# Design review: a minibinder for a bacterial CBS domain-containing protein

The target is a bacterial CBS domain-containing protein.

Target sequence: MLLRKRVWDIMREEYASVDEDTSLAEAVQAMHDLRARQPDTNFILVFTRDGRFLGILSMWNLIQGMGPCLLKEPEPEDREVDWDKAFGTACRGCAQMRISEWVQTDVPVLKANDPLARGLEVLLDYRRGRAVVEEGGRIIGVVTVADLFREISRALA

Starting binder: QDFDEDDYDEEDLDRILDALDPKAPQASPRRRRYQLRRLAMLFRNFGVKSISEIFDDDDLEPFR

Here is the predicted structure of the unmutated complex.
């Protein structure tokens, strides 16, 4: 059973993607929209403008980008703060920040026809929790170590 | 429109805030609470129900 399944059989085909010119605020929105459909997903894919895969932005990467900008804002002198408005203003002030500083480019790439055990081996060797799946020069899906472990666990039960 | 950092464990927020700028000078207690509120607002906008959702295994290294 395990030896017959391939990465293509278990990969997630739906993912969010942005290009390298996307603002940090736009990437945050893309993550928000993805999580409305896939609540347990915490990264998006980044491509160059001509469509080559560049890397990923995790939720932590987005927080790293937004956090220092948001934390530099002076505290309001007035104690009656409209927090939703204050947050919206801070996000617009940070919106011009470039995503490129935060993109993780060392991302494992699996072939669609790789056996699951090969996929797990690659993720463990790279010490990474996620990979993209490539076929014919295109990214066709994503897979996580949790996805691989879950499927392998079912095969051993 | 009430914001409340009690949606998240304050000790966890403190650790994350320190990880974002580990060389930051000590903030006053009032400024620190403001920073915690902003961080919690960012998490709420992501739809984070638990701080553990922010990380996977390869993101956790800074907290070891």
């Amino acid at each position: 059973m395990l030896l017959r399944k391939r990465v293509w059989d278990i990969m997630r085909e739906e993912y969010a993607s942005v290009d390298e010119d996307t603002s940090l605020a736009e990437a945050v929105q893309a993550m928000h929209d993805l999580r409305a459909r896939q609540p347990d997903t915490n990264f998006i894919l980044v491509f160059t403008r001509d469509g080559r895969f560049l890397g990923i932005l995790s939720m932590w990467n987005l927080i790293q980008g937004m956090g220092p900008c948001l934390l530099k804002e002076p505290e309001p002198e007035d104690r009656e703060v409209d927090w939703d408005k204050a947050f919206g203003t801070a996000c617009r002030g940070c919106a011009q920040m470039r995503i490129s500083e935060w993109v993780q480019t060392d991302v494992p790439v699996l072939k669609a026809n790789d056996p699951l055990a090969r996929g797990l081996e690659v993720l463990l060797d790279y010490r990474r929790g996620r990979a993209v799946v490539e076929e014919g020069g295109r990214i066709i899906g994503v897979v996580t170590v949790a996805d691989l472990f879950r499927e392998i666990s079912r095969a051993l039960a | 429109q009430d914001f409340d950092e009690d949606d998240y464990d304050e000790e966890d927020l403190d650790r994350i805030l320190d990880a974002l700028d580990p060389k930051a000078p000590q903030a006053s207690p009032r400024r620190r609470r403001y920073q915690l509120r902003r961080l919690a607002m960012l998490f709420r906008n992501f739809g984070v129900k638990s701080i553990s959702e922010i990380f996977d295994d390869d993101d956790l290294e800074p907290f070891r």

All structures and binding outcomes here come from computation, and none has been measured.

## The central helix and the W60 patch

For the F3H, F43R, E53D and F55D variant, predicted binding strength shrinks sharply. In the starting binder, F43 rests against target I63, F55 meets target W60, and E53 forms a salt bridge with target R35. The variant cannot be placed reliably. Putting charges against nonpolar side chains is a plausible cause, though no replacement is isolated. The starting design remains the incumbent.

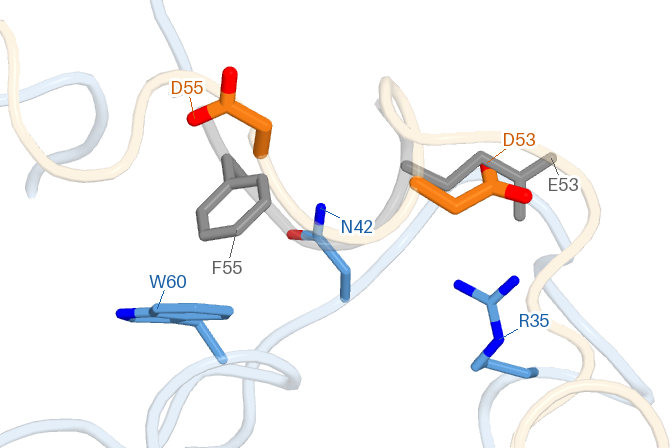
E53D and F55D are shown with target R35, N42 and W60, with old side chains gray, new ones orange and target residues blue. Throughout, dashed lines are the polar contacts of just the one model drawn; a bond that most other predictions lack is treated as absent in the text.

The binder bearing R31A, L42E, N45L and F46N is predicted to stick less well than the incumbent. Binder L42, in helix 2, fits against target I63, M66, L70 and F87, whereas glutamate only grazes M66. Binder N46 lacks the phenylalanine's broad packing, and A31 loses hydrogen bonds to the target backbone. Lost hydrophobic contact probably contributes to the decline.

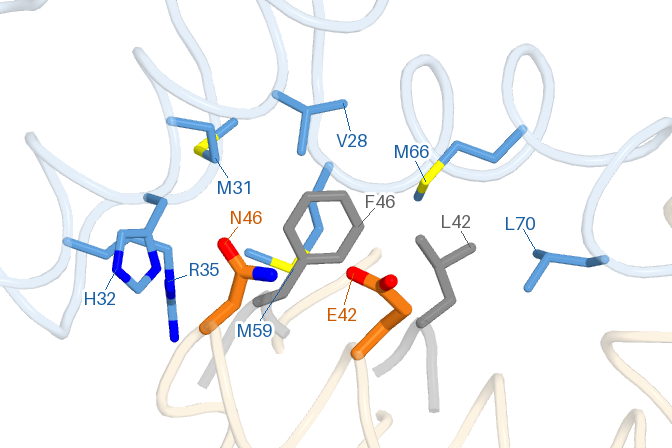
F46N and L42E appear among target residues including V28, M31, M66 and L70.

Adding Q1G should make binding no different. The binder's terminal glutamine only brushes target W83, and glycine makes a backbone hydrogen bond to target D84 with no evident benefit. The incumbent stays.

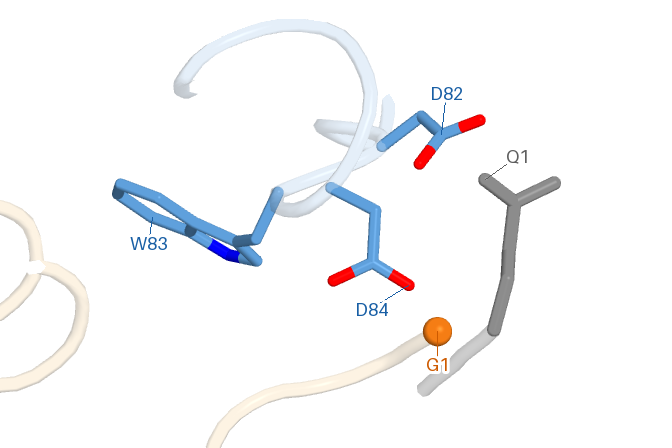
Q1G is shown with target D82, W83 and D84.

In the F3H, L39P, F55Y and D58W variant, the modelled interaction is greatly weakened. No dependable arrangement emerges. Proline may disrupt helix 2, while tryptophan removes the charge that paired binder D58 with target R130, but their effects cannot be separated.

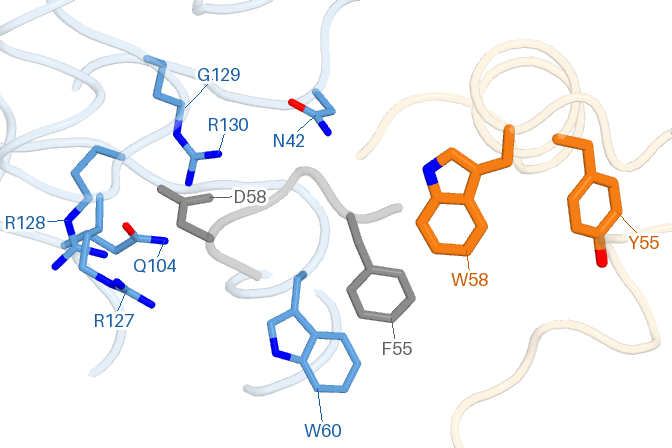
D58W and F55Y are overlaid on the earlier pose, with target residues including W60, R128 and R130.

The interface after A19V, N45Y and F63M is predicted to be as stable as before. Binder Y45 keeps contact with target F87, reaches V28 and H32, and hydrogen-bonds to Q29. Target W60 still meets binder position 19 but loses position 63. Gain and loss may cancel, and none of the replacements is kept.

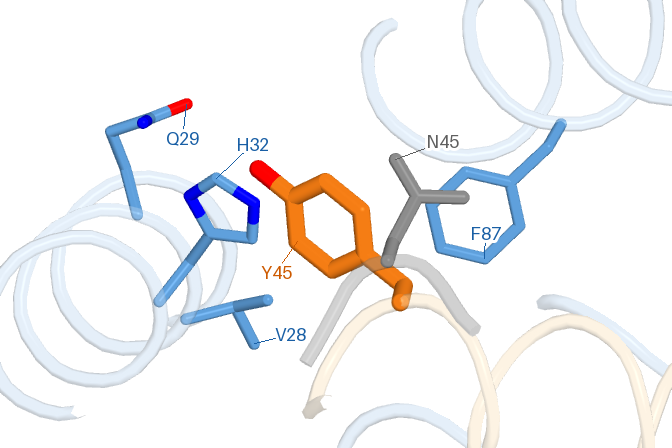
N45Y is shown with target V28, Q29, H32 and F87.

For the L39D variant, computed binding strength falls steeply. Binder L39 only skims target I63, yet this replacement alone leaves no credible bound arrangement. So light a contact does not explain the result. Aspartate may destabilize helix 2 or introduce charge where water cannot easily reach it.

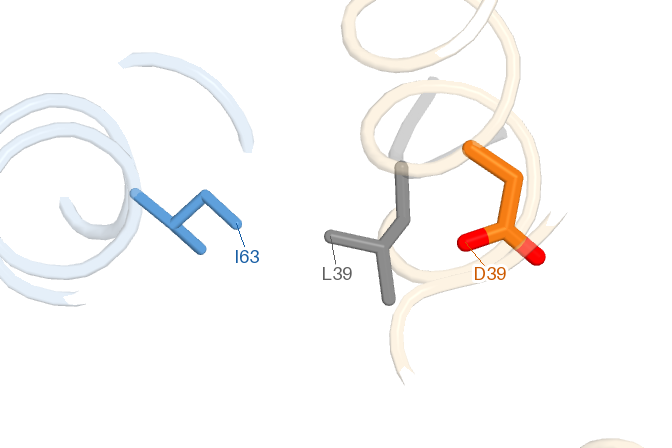
L39D is shown beside target I63.

The binder bearing M41K, I54V, F55M and D59Y is expected to stick as well as the incumbent, which stays. Binder position 41 trades packing against target W83 and F87 for a salt bridge with D84. The other replaced positions all lose target W60, and binder Y59 also gives up the salt bridge to target R130. New contacts along helix 2 may compensate.

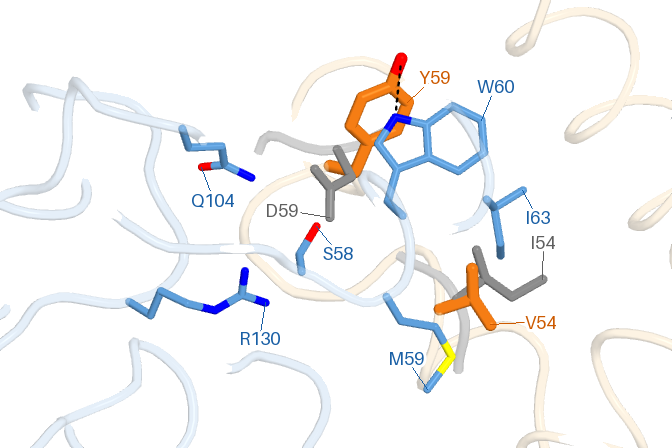
I54V and D59Y appear with target residues including M59, W60, I63 and R130.

## Helix 2 and its neighbors

Adding N45S should leave binding about the same. Like asparagine, serine touches target F87, and it adds a backbone hydrogen bond to target H32. The position seems to accept a smaller side chain here, but the replacement is not carried forward.

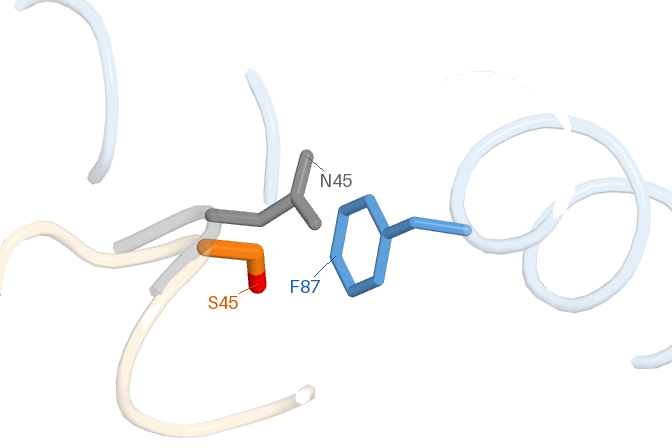
N45S is shown beside target F87.

In the Q1H, Y34N and Q35W variant, the predicted interaction is preserved. Binder Y34 lies across target P74, E75, P76 and W83, a surface that asparagine hardly reaches. Binder W35 keeps packing against target L71 and adds a hydrogen bond to its backbone, perhaps offsetting the loss. The incumbent is unchanged.

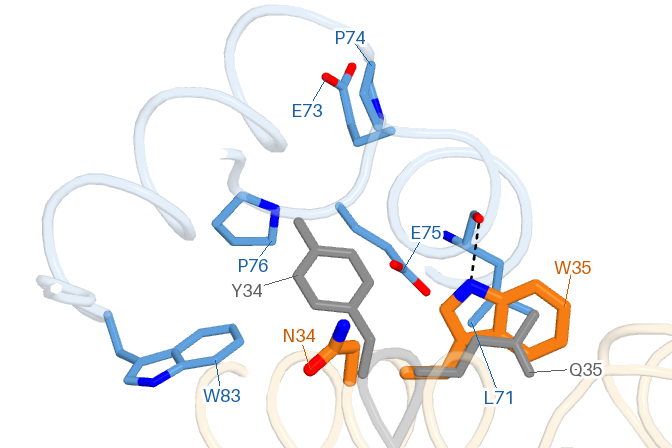
Y34N and Q35W appear with target L71, E73 through P76, and W83.

The modelled interface after R38M, F46M and I54V is plausibly more stable, and this variant becomes the incumbent. Binder R38 meets target E73 and the L70 backbone, whereas methionine lies against target W83 and F87, aromatic partners that suit its flexible, nonpolar chain. Binder M46 retains target V28, L62 and I63 and forms a backbone hydrogen bond with H32, while binder V54 retains target W60 and I63. A better hydrophobic fit is a reasonable inference, but no single replacement can be credited.

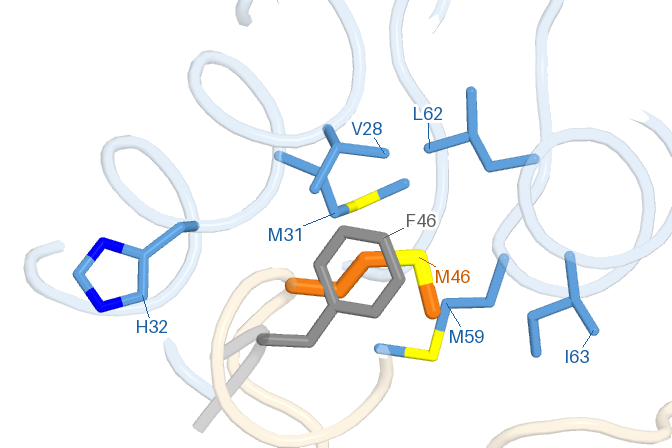
F46M is shown among target V28, M31, H32, M59, L62 and I63.

For the Q1G, Q35M, R37Q and D58E variant, predicted binding strength grows, and all four replacements are carried forward. Binder G1, M35 and Q37 keep their respective target partners, D84, L71 and W83. Position 58 loses its hold on target R128, G129 and R130. Elsewhere, binder L20 regains target L71 and binder M46 reaches target M59. These mixed changes do not clearly explain the gain.

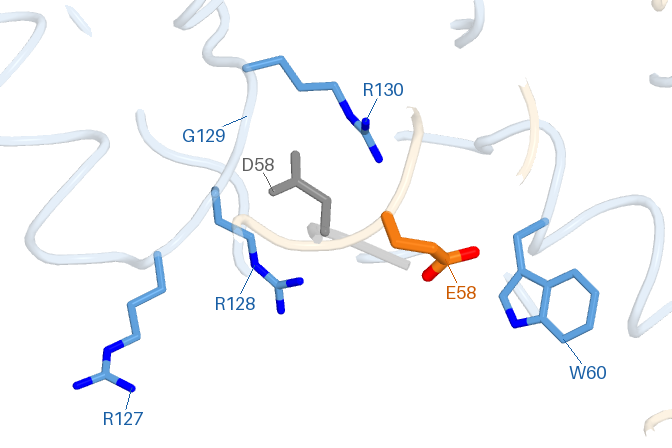
D58E is shown with target W60 and R127 through R130.

The binder bearing R33N is predicted to hold on as well as the incumbent, which is retained. Arginine has no consistent target partner here and asparagine only brushes target W83, suggesting a peripheral position.

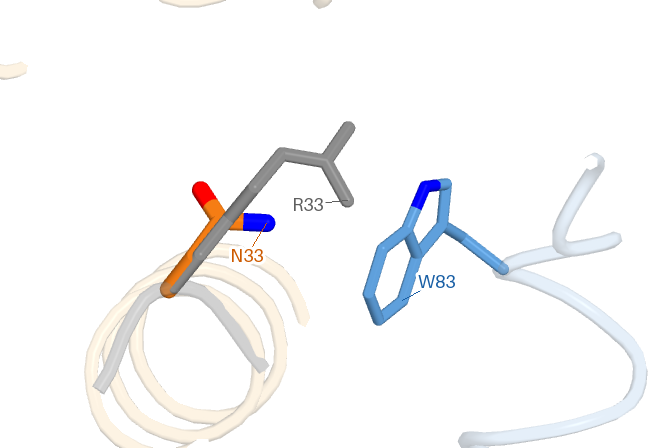
R33N is shown beside target W83.

## The C-terminal segment and the hydrophobic face

Adding Q37R, K49R, E53N and L60P should make little difference to binding, and the incumbent stays. Binder N53 loses the salt bridge to target R35, and position 60 moves from target R127 and R128 to W60. Binder F55 gains packing against target M59 and W60, which may balance the losses.

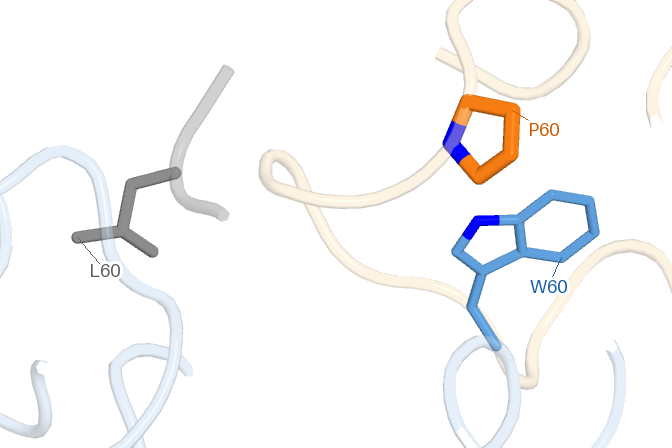
L60P appears with target W60, with the old binder overlaid on the new pose.

In the F3L, N45Q, V54T and L60I variant, the computed interaction is weakened. Binder V54 contacts target M59, W60 and I63. Threonine keeps only M59 of these, adding a backbone hydrogen bond to target N42. Its hydroxyl may suit this nonpolar patch poorly, though the other replacements could contribute. Binder L3 and I60 reach target W83 and W60 respectively, apparently without making up the difference.

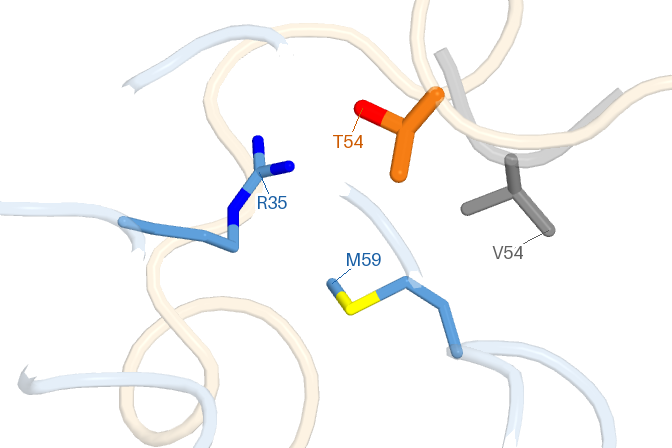
V54T appears with target R35 and M59, with the old binder overlaid on the new pose.

The interface after R64L is predicted to be more stable, making this variant the incumbent. Neither side chain at the binder's last position touches the target consistently, so the effect is presumably indirect. Binder D57 gains hydrogen bonds to target S58 and the W60 backbone, and binder L20 shifts from target L71 to G67. Removing the positive charge may let the acidic C-terminal segment settle differently.

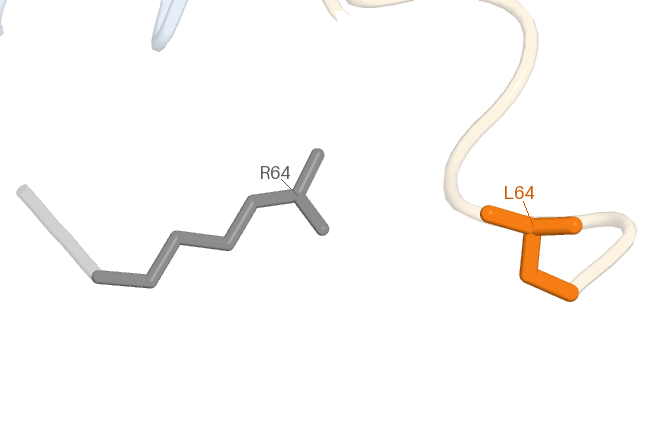
R64L is shown with the old binder overlaid on the new pose and no target residue near enough to draw.

For the L20F, R30L, M38G and L39E variant, predicted binding strength drops far below the incumbent's. Glycine nearly erases the packing of binder M38 against target W83 and F87, and may loosen helix 2. Binder F20 trades target W60 and P68 for L70 and L71, while binder L30 loses a hydrogen bond to the target P76 backbone. The acid at binder position 39 echoes L39D, although its share of the loss is unknown.

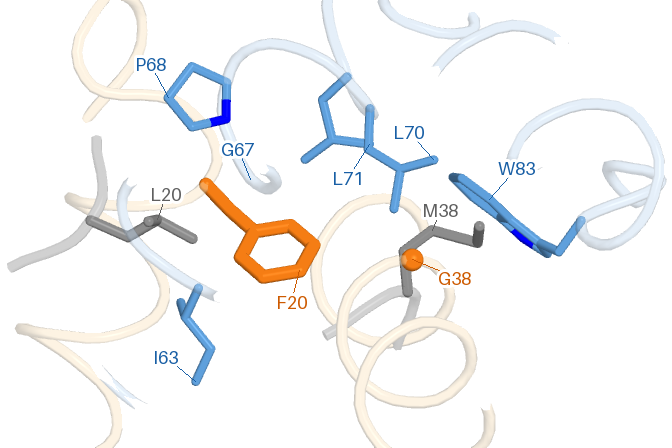
L20F and M38G appear with target residues including I63, L71 and W83, with the old binder overlaid on the new pose.

The binder bearing N45S, V48A and D57E is expected to stick less well than the incumbent. Binder D57 hydrogen-bonds to target S58 and the M59 and W60 backbone, and pairs with R130. The longer glutamate keeps none of this, and binder A48 retains only a light touch on target M59. Since N45S alone is neutral in the starting design, these two replacements are the likelier causes.

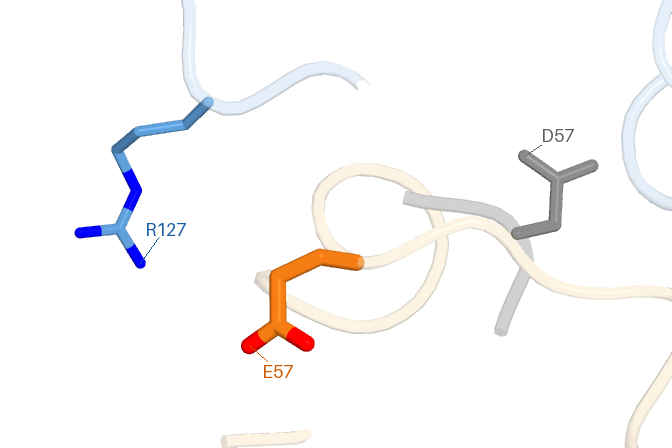
D57E appears with target R127, with the old binder overlaid on the new pose.

## The whole interface

The best design overall is the R64L variant, which also carries Q1G, Q35M, R37Q, R38M, F46M, I54V and D58E. It is predicted to bind far better than the start, and its interface is modelled with confidence.

Final binder: GDFDEDDYDEEDLDRILDALDPKAPQASPRRRRYMLQMLAMLFRNMGVKSISEVFDDEDLEPFL

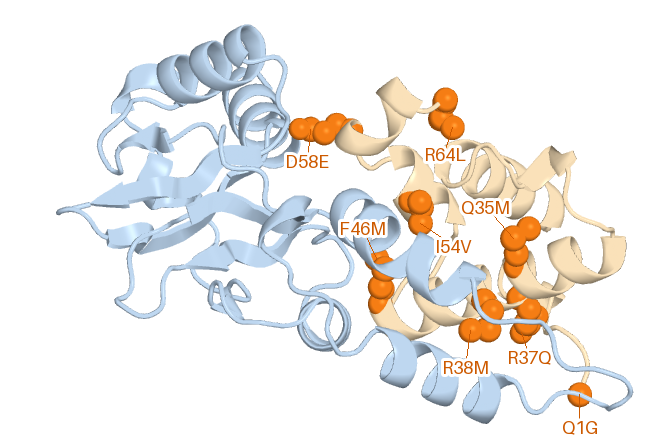
The final complex shows the target in pale blue, the binder in pale orange and side chains that differ from the start as orange spheres.

The predictions favor a hydrophobic face on binder helix 2. Binder M38 and M41 cover target W83 and F87, and binder M35 meets target L71. Binder L42, F43 and M46 engage the nonpolar surface around target I63, supported by binder L20, V48 and V54. Methionine suits several of these sites, although its gains always come alongside other replacements.

At the edges, the predictions favor complementary charges. Binder R30 and R31 meet the target's acidic loop around E75, while binder D57, E58 and D59 pair with target R130. The short aspartate appears preferable at position 57. Leucine is favored over arginine at binder position 64, despite lacking a steady contact, and positions 1 and 33 look tolerant.

The clearest thing to avoid is aspartate at binder position 39. On evidence from combined replacements, the predictions also disfavor glutamate or proline there, glycine at 38, and charged or polar side chains at 42, 43, 46 and 54.